The target is a NIPSNAP domain-containing protein from Cellulomonas.

Target sequence: MPRTVQLRRYTVKPHLLEEFLAWWQSRLVPTRTAFDFTVESAYLNRDALEFTWAVSAEGDADEFRRLEKIWMDSPERAALFDGIDDGWHDATDIALVEQLV

Starting minibinder sequence: MTAFERVYRALQRAYIRARLDGDDSPEVELASRMFARMFPAYQYVYGRRQGLPLHHHQRFSEEEIQRLEEEGRRVLELLRQHQRQRQQ

Co-folded model of the target and the binder:
């Protein structure tokens, strides 16, 4: 079954970098993956404060979008952002792509 | 993965399948509430098992974790029975 991958790139606020990484790894990842997503990769360019990661789900782009909506609407996702007033990052690039390998 | 984590993930997977199928029955609603109750404990158990910083986590006793696991397992069984009947 083919998978659809969402590529995500953030420019993280400098003073929040280490807290973001800890939160992403300890709270976001286990929550996101419990919604049947797979974290494919994650990379950090420390000099540019660019955090790039890929998350996938089984199926085509329409199936990904349906699952993403369940995720986006979930109280579990909302709870991850409790107490995070200003957010982690200034810019976000998101692209939906086919997984070739 | 711990037994608690396996129950949590199985329940979430079954719940997501129900949502994708448009199933809004009481069993799916029960699963939603159970999933929400288990959520903070799941994050704690996951973070503890991975050796991650826990400053973002509510803490749970082993007794609380065991109680939630047992309740989650019962709800998972109910949801799976419902889904099997729906497919017949």
């Amino acid at each position: 079954m083919p998978r659809t991958v969402q590529l995500r790139r953030y420019t993280v606020k400098p003073h929040l970098l280490e807290e973001f990484l800890a939160w992403w790894q300890s709270r976001l990842v286990p929550t996101r993956t419990a919604f049947d997503f797979t974290v494919e990769s994650a990379y950090l360019n420390r000099d540019a404060l660019e955090f790039t990661w890929a998350v996938s789900a089984e199926g085509d782009a329409d199936e990904f979008r349906r699952l993403e909506k369940i995720w986006m609407d979930s109280p579990e996702r909302a709870a991850l952002f409790d107490g995070i007033d200003d957010g982690w990052h200034d810019a976000t690039d998101i692209a939906l792509v086919e997984q070739l390998v | 993965m711990t037994a608690f984590e396996r129950v949590y993930r199985a329940l979430q997977r079954a719940y997501i399948r129900a949502r994708l199928d448009g199933d809004d029955s009481p069993e799916v609603e029960l699963a939603s509430r159970m999933f929400a109750r288990m959520f903070p404990a799941y994050q704690y158990v996951y973070g503890r098992r991975q050796g991650l910083p826990l400053h973002h986590h509510q803490r749970f006793s082993e007794e609380e974790i065991q109680r939630l696991e047992e309740e989650g397992r019962r709800v998972l069984e109910l949801l799976r029975q419902h889904q099997r009947q729906r497919q017949q």

All structures and effects here are computed rather than measured, and each effect comes from comparing predicted interfaces.

The first mutant is built from the starting binder with the replacements Q12→M in helix 1 and G47→Q in helix 2. It is predicted to be by far the stronger binder. M12 lies against target A34 and F35 as the glutamine does, and a nonpolar side chain plausibly suits that patch better. G47 has no lasting contact, whereas Q47 reaches target S26 and hydrogen-bonds to its backbone. Elsewhere, binder R9 gains a hydrogen bond to target T33, while binder H56 and H57 let go of target R27 and S26. Both replacements are kept, and this mutant becomes the reference, the best design so far, on which later mutants are built.

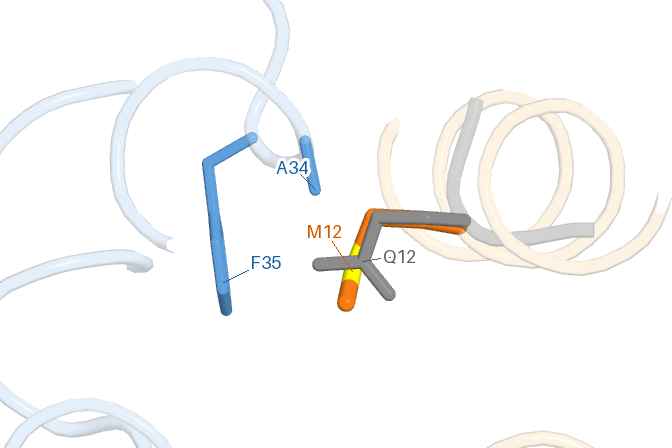
Q12→M beside target A34 and F35, with the old side chain in gray, the new one in orange and target residues in blue. Throughout, dashed lines are the polar contacts of just the one model drawn; the text counts only contacts that most of the models share.

R19→Y, in helix 1, is predicted to render the binder far less potent at binding than the reference. R19 rests against target I70, and with tyrosine there the model cannot place the binder reliably. A rigid ring may fit poorly where the flexible arginine chain can adapt. R19 stays.

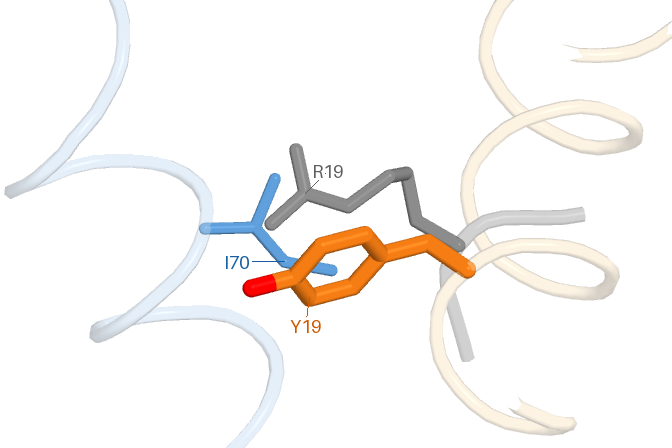
R19→Y beside target I70.

Per the model, Y42→V with Q47→H, both in helix 2, probably lowers affinity sharply. In the reference, Y42 covers target P30 and A34 and hydrogen-bonds to the P30 backbone, while Q47 bonds to the backbone of target S26. The mutant has no dependable bound structure. Valine lacks the reach and hydroxyl of tyrosine, and histidine may not match the geometry of glutamine, so either could be responsible. Neither is kept.

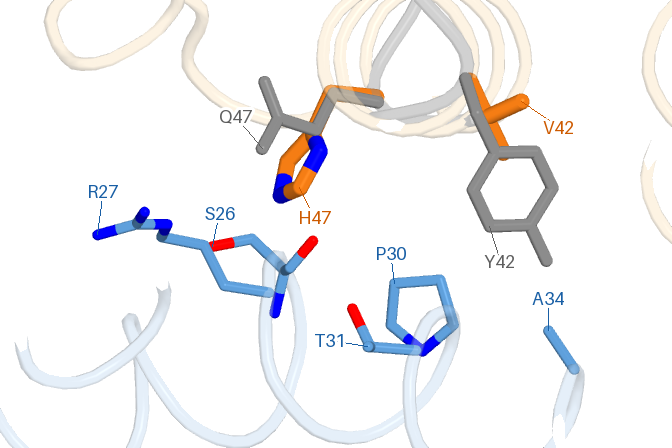
Y42→V and Q47→H laid onto the reference pose, with target S26, R27, P30, T31 and A34.

After F39→H in helix 2, modelled binding moves downward relative to the reference. Both rings sit against target T31 and E76, and binder H55 even gains a hydrogen bond to target R27, so the contacts do not explain the drop. Perhaps the more polar ring, in these surroundings, is not repaid for the water it sheds. The reference is unchanged.

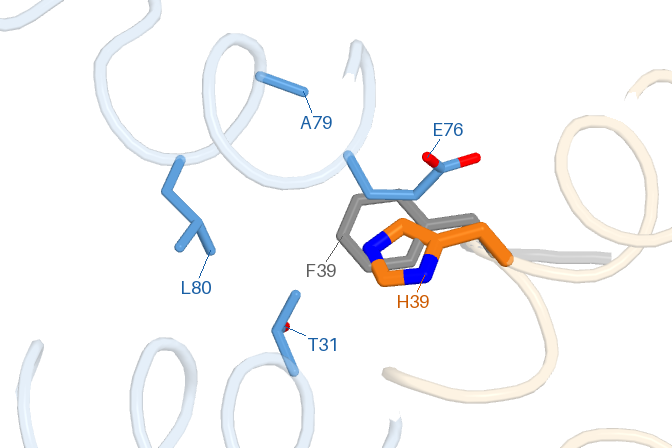
F39→H among target T31, E76, A79 and L80.

Q43→K, in helix 2, produces much looser predicted binding than the reference. Q43 only grazes target R27, T31 and L80, yet the lysine mutant finds no clear position on the target. A positive charge close to target R27 is a likely cause. The replacement is dropped.

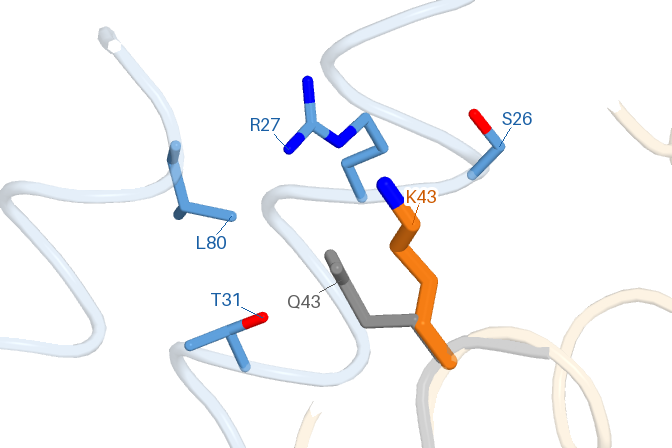
Q43→K laid onto the reference pose, with target S26, R27, T31 and L80.

The M12→L mutant, built from the reference, is predicted to be neither clearly stronger nor weaker as a binder. Leucine meets target A34 and F35 from helix 1 just as methionine does, which suggests that this patch accepts nonpolar side chains of either shape. The reference keeps M12.

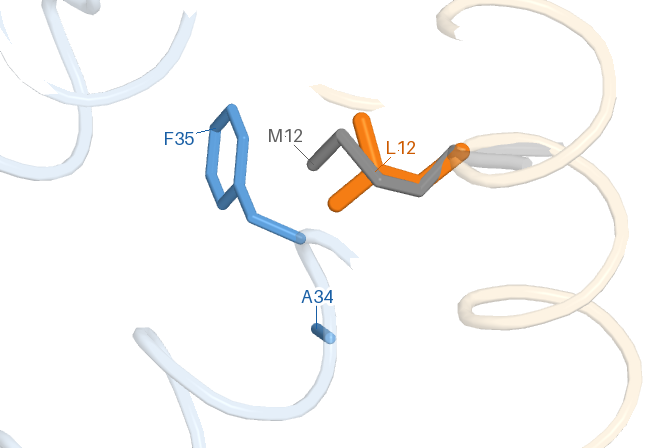
M12→L beside target A34 and F35.

F39→T may, by the prediction, leave the binder far less potent at binding than the reference. F39 leans on target T31 and E76, whereas the short threonine only brushes E76. Over in helix 1, binder R9 also loses its hydrogen bond and packing with target T33. Position 39 seems to need the bulk of a ring to reach the target, and threonine is also a poor helix former. It is not kept.

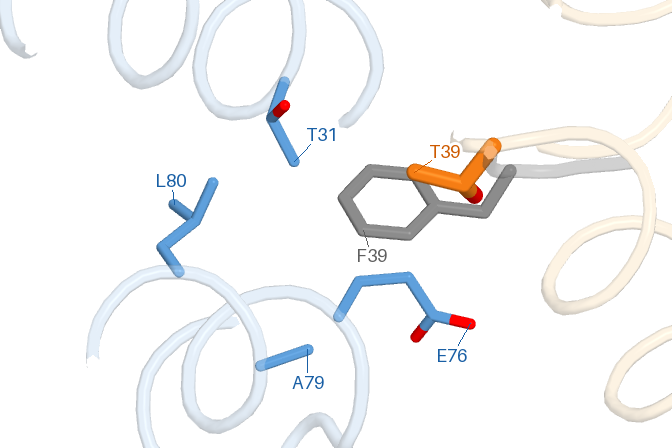
F39→T among target T31, E76, A79 and L80.

Per the model, M12→Q in helix 1 with R86→K in helix 3 probably lowers affinity a great deal. No reliable complex emerges. In the reference, M12 touches target A34 and F35, while R86 makes no consistent contact. The return of a polar amide to that nonpolar patch is therefore the likelier cause, though the two replacements are not tested apart. Both are dropped.

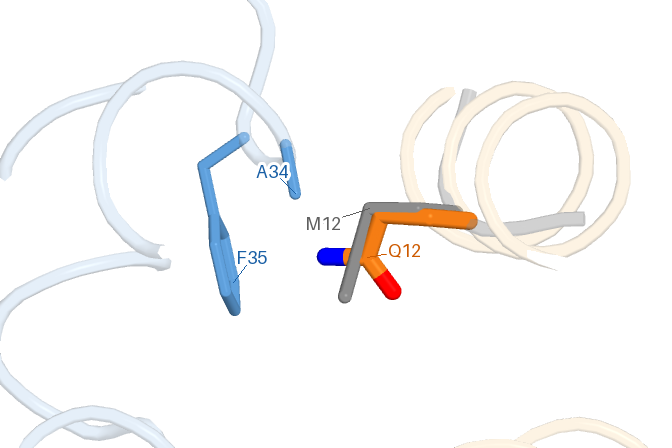
M12→Q beside target A34 and F35.

After R13→H in helix 1 and A36→I in helix 2, modelled binding moves steeply downward from the reference. R13 forms a salt bridge with target D36. H13 still touches that residue, but offers a hydrogen bond in place of the charge pair. Binder A36 lightly touches target E76, whereas I36 lies against target P75, and binder I16 gains a contact with target D36. The lost charge pair, the added bulk at position 36, or both may be to blame. The reference stands.

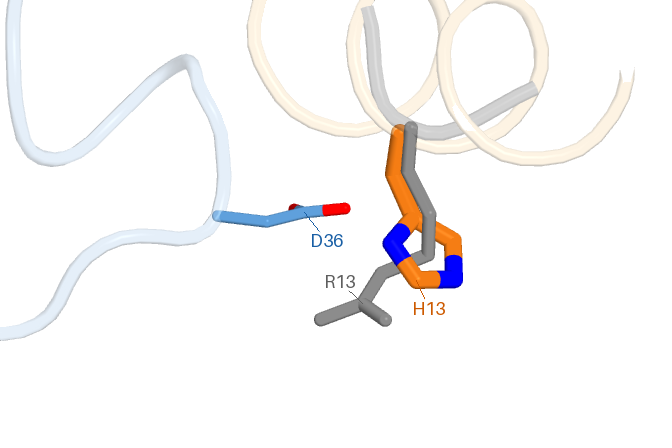
R13→H beside target D36.

H56→Y, in the loop after helix 2, produces predicted binding about equivalent to that of the reference. H56 has no stable contact, while Y56 hydrogen-bonds to target R27. A bond from a loop may add little if it competes with water or restricts a mobile segment. H56 stays.

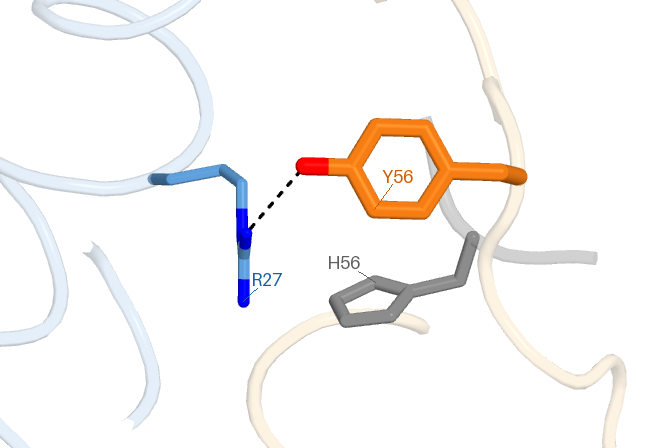
H56→Y beside target R27.

The mutant with Q43→L and Y46→Q, both in helix 2, is built from the reference and is predicted to be much the weaker binder. In the reference, Q43 skims target R27, T31 and L80, and Y46 lies against target P30. The mutant's placement is too uncertain to read contacts from. Aromatic rings pack well on proline, so losing the tyrosine is a plausible cause, but the pair does not isolate it. The mutant is set aside.

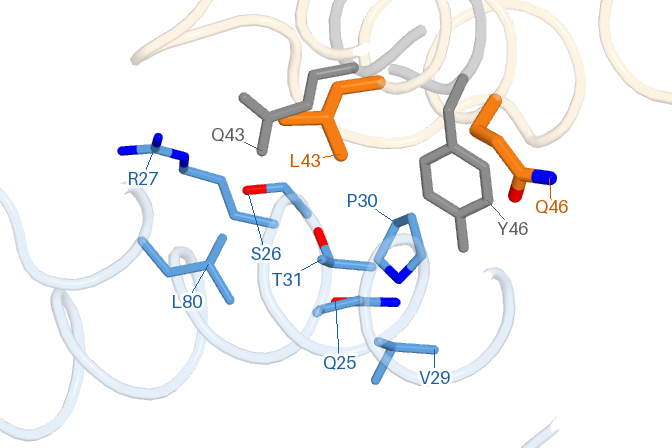
Q43→L and Y46→Q with target Q25, S26, R27, V29, P30, T31 and L80.

L20→Q in helix 1 with L52→N in the loop is expected to render the binder far less potent at binding than the reference. L20 rests on target R66 and I70, and L52 on target Q25 and S26. With both replaced, the model settles on no convincing complex. Polar amides probably stand in poorly for leucine packing at one or both sites. Both leucines stay.

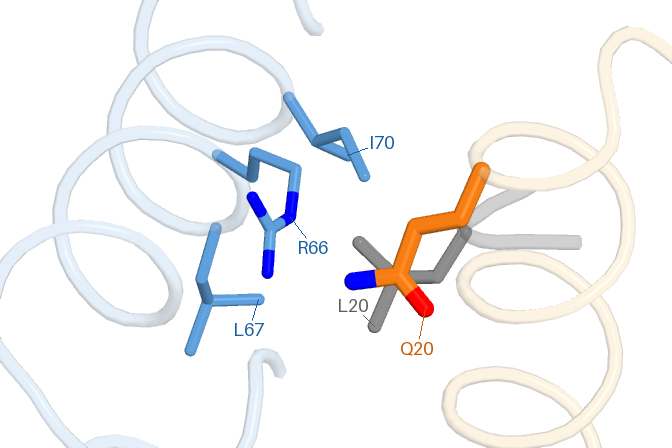
L20→Q beside target R66, L67 and I70.

Per the model, R9→H in helix 1 with Y46→F in helix 2 probably lowers affinity severely. In the reference, R9 hydrogen-bonds to target T33 and lies along T33 and A34, while Y46 meets target P30. How the mutant would dock is unresolved. Phenylalanine preserves the ring, which points toward the shorter side chain at position 9, although a role for the tyrosine hydroxyl cannot be excluded. Neither replacement is kept.

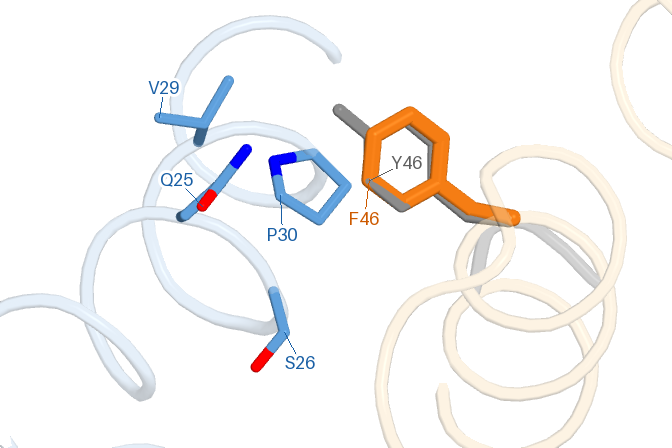
Y46→F laid onto the reference pose, with target Q25, S26, V29 and P30.

After Y8→R in helix 1, modelled binding moves far downward relative to the reference. Y8 covers target A34, and the arginine mutant has no trustworthy bound arrangement. The alanine methyl group offers nothing to a charge and presumably favors the aromatic ring. Y8 stays.

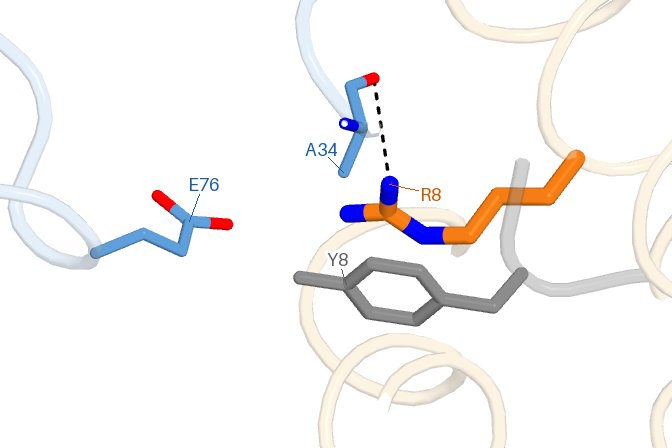
Y8→R with target A34 and E76.

F35→L in the binder's helix 2 produces tighter predicted binding than the reference. Binder F35 presses against target E76, which L35 hardly reaches. Binder F39 gains packing on target L80, while binder M12 loses its contact with target A34. Taking a bulky ring away from the glutamate may let helix 2 seat more comfortably. This mutant becomes the reference.

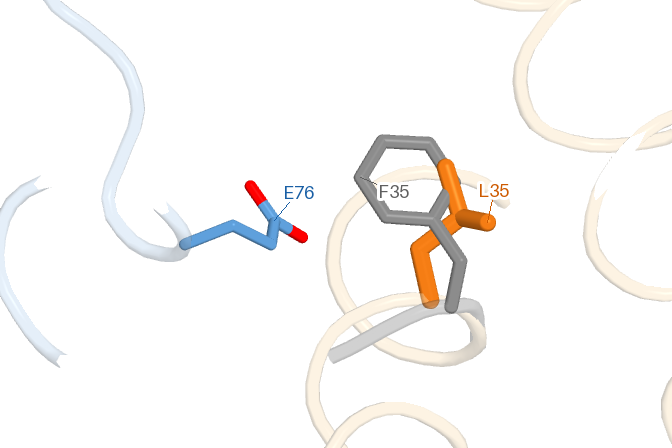
Binder F35→L beside target E76.

The mutant with F39→H and Q43→L, a turn apart in helix 2, is built from this new reference and is predicted to be the stronger binder. F39 contacts target T31, E76, A79 and L80. H39 keeps all but A79 and adds a hydrogen bond to T31. Q43, which in this reference hydrogen-bonds to target R27, gives way to a leucine lying against target R27 and P30. The backbone of binder A36 also gains a hydrogen bond to target E76.

Each replacement also appears in a mutant with weaker predicted binding, F39→H alone and Q43→L alongside Y46→Q. Here Y46 is intact, and L35, L43 or both may position the histidine so that its polar ring finds a partner. Both replacements are kept.

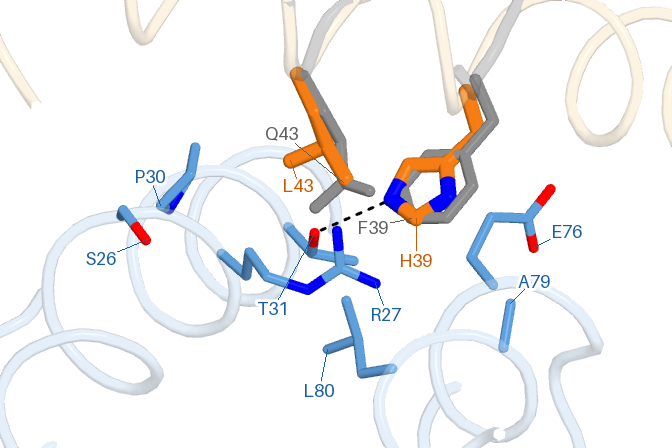
F39→H and Q43→L with target S26, R27, P30, T31, E76, A79 and L80.

This last mutant is the best design overall. It carries Q12→M, F35→L, F39→H, Q43→L and G47→Q, has a confidently modelled interface, and is predicted to bind far better than the starting binder.

Final sequence: MTAFERVYRALMRAYIRARLDGDDSPEVELASRMLARMHPAYLYVYQRRQGLPLHHHQRFSEEEIQRLEEEGRRVLELLRQHQRQRQQ

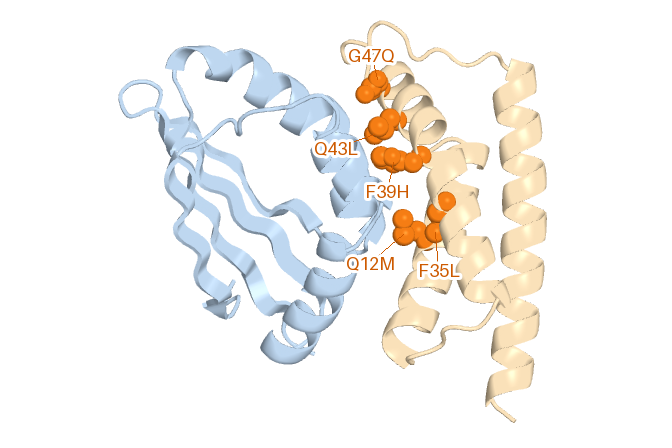
The whole final complex, with the target in pale blue, the binder in pale orange and the side chains that differ from the start as orange spheres.

The predictions favor a binder that lays two helices on this target, with mostly nonpolar packing and a few well-placed polar groups. On helix 1, they favor methionine or leucine at position 12 against target F35, tyrosine at 8 over target A34, and arginine at 19 against target I70. Binder I16 and L20 extend the nonpolar face toward target R66, L67 and I70. Arginines at 9 and 13 supply a hydrogen bond to target T33 and a salt bridge to target D36, though the evidence for positions 9, 13 and 20 comes only from paired replacements, and position 16 is untested.

On helix 2, the predictions favor leucine over phenylalanine at 35 and a ring at 39, with histidine preferred only in the company of L35 and L43. In the best design, binder Y42, L43 and Y46 gather around target P30, binder Y42 and Q47 hydrogen-bond to the target backbone, and L52 in the loop covers target Q25 and S26.

The predictions disfavor a positive charge at binder position 8 or 43, tyrosine at 19 and a small side chain such as threonine at 39. With less certainty, they also argue against trading the interface's nonpolar and aromatic residues for polar amides, or shortening the side chains that reach target P30, T33 and D36.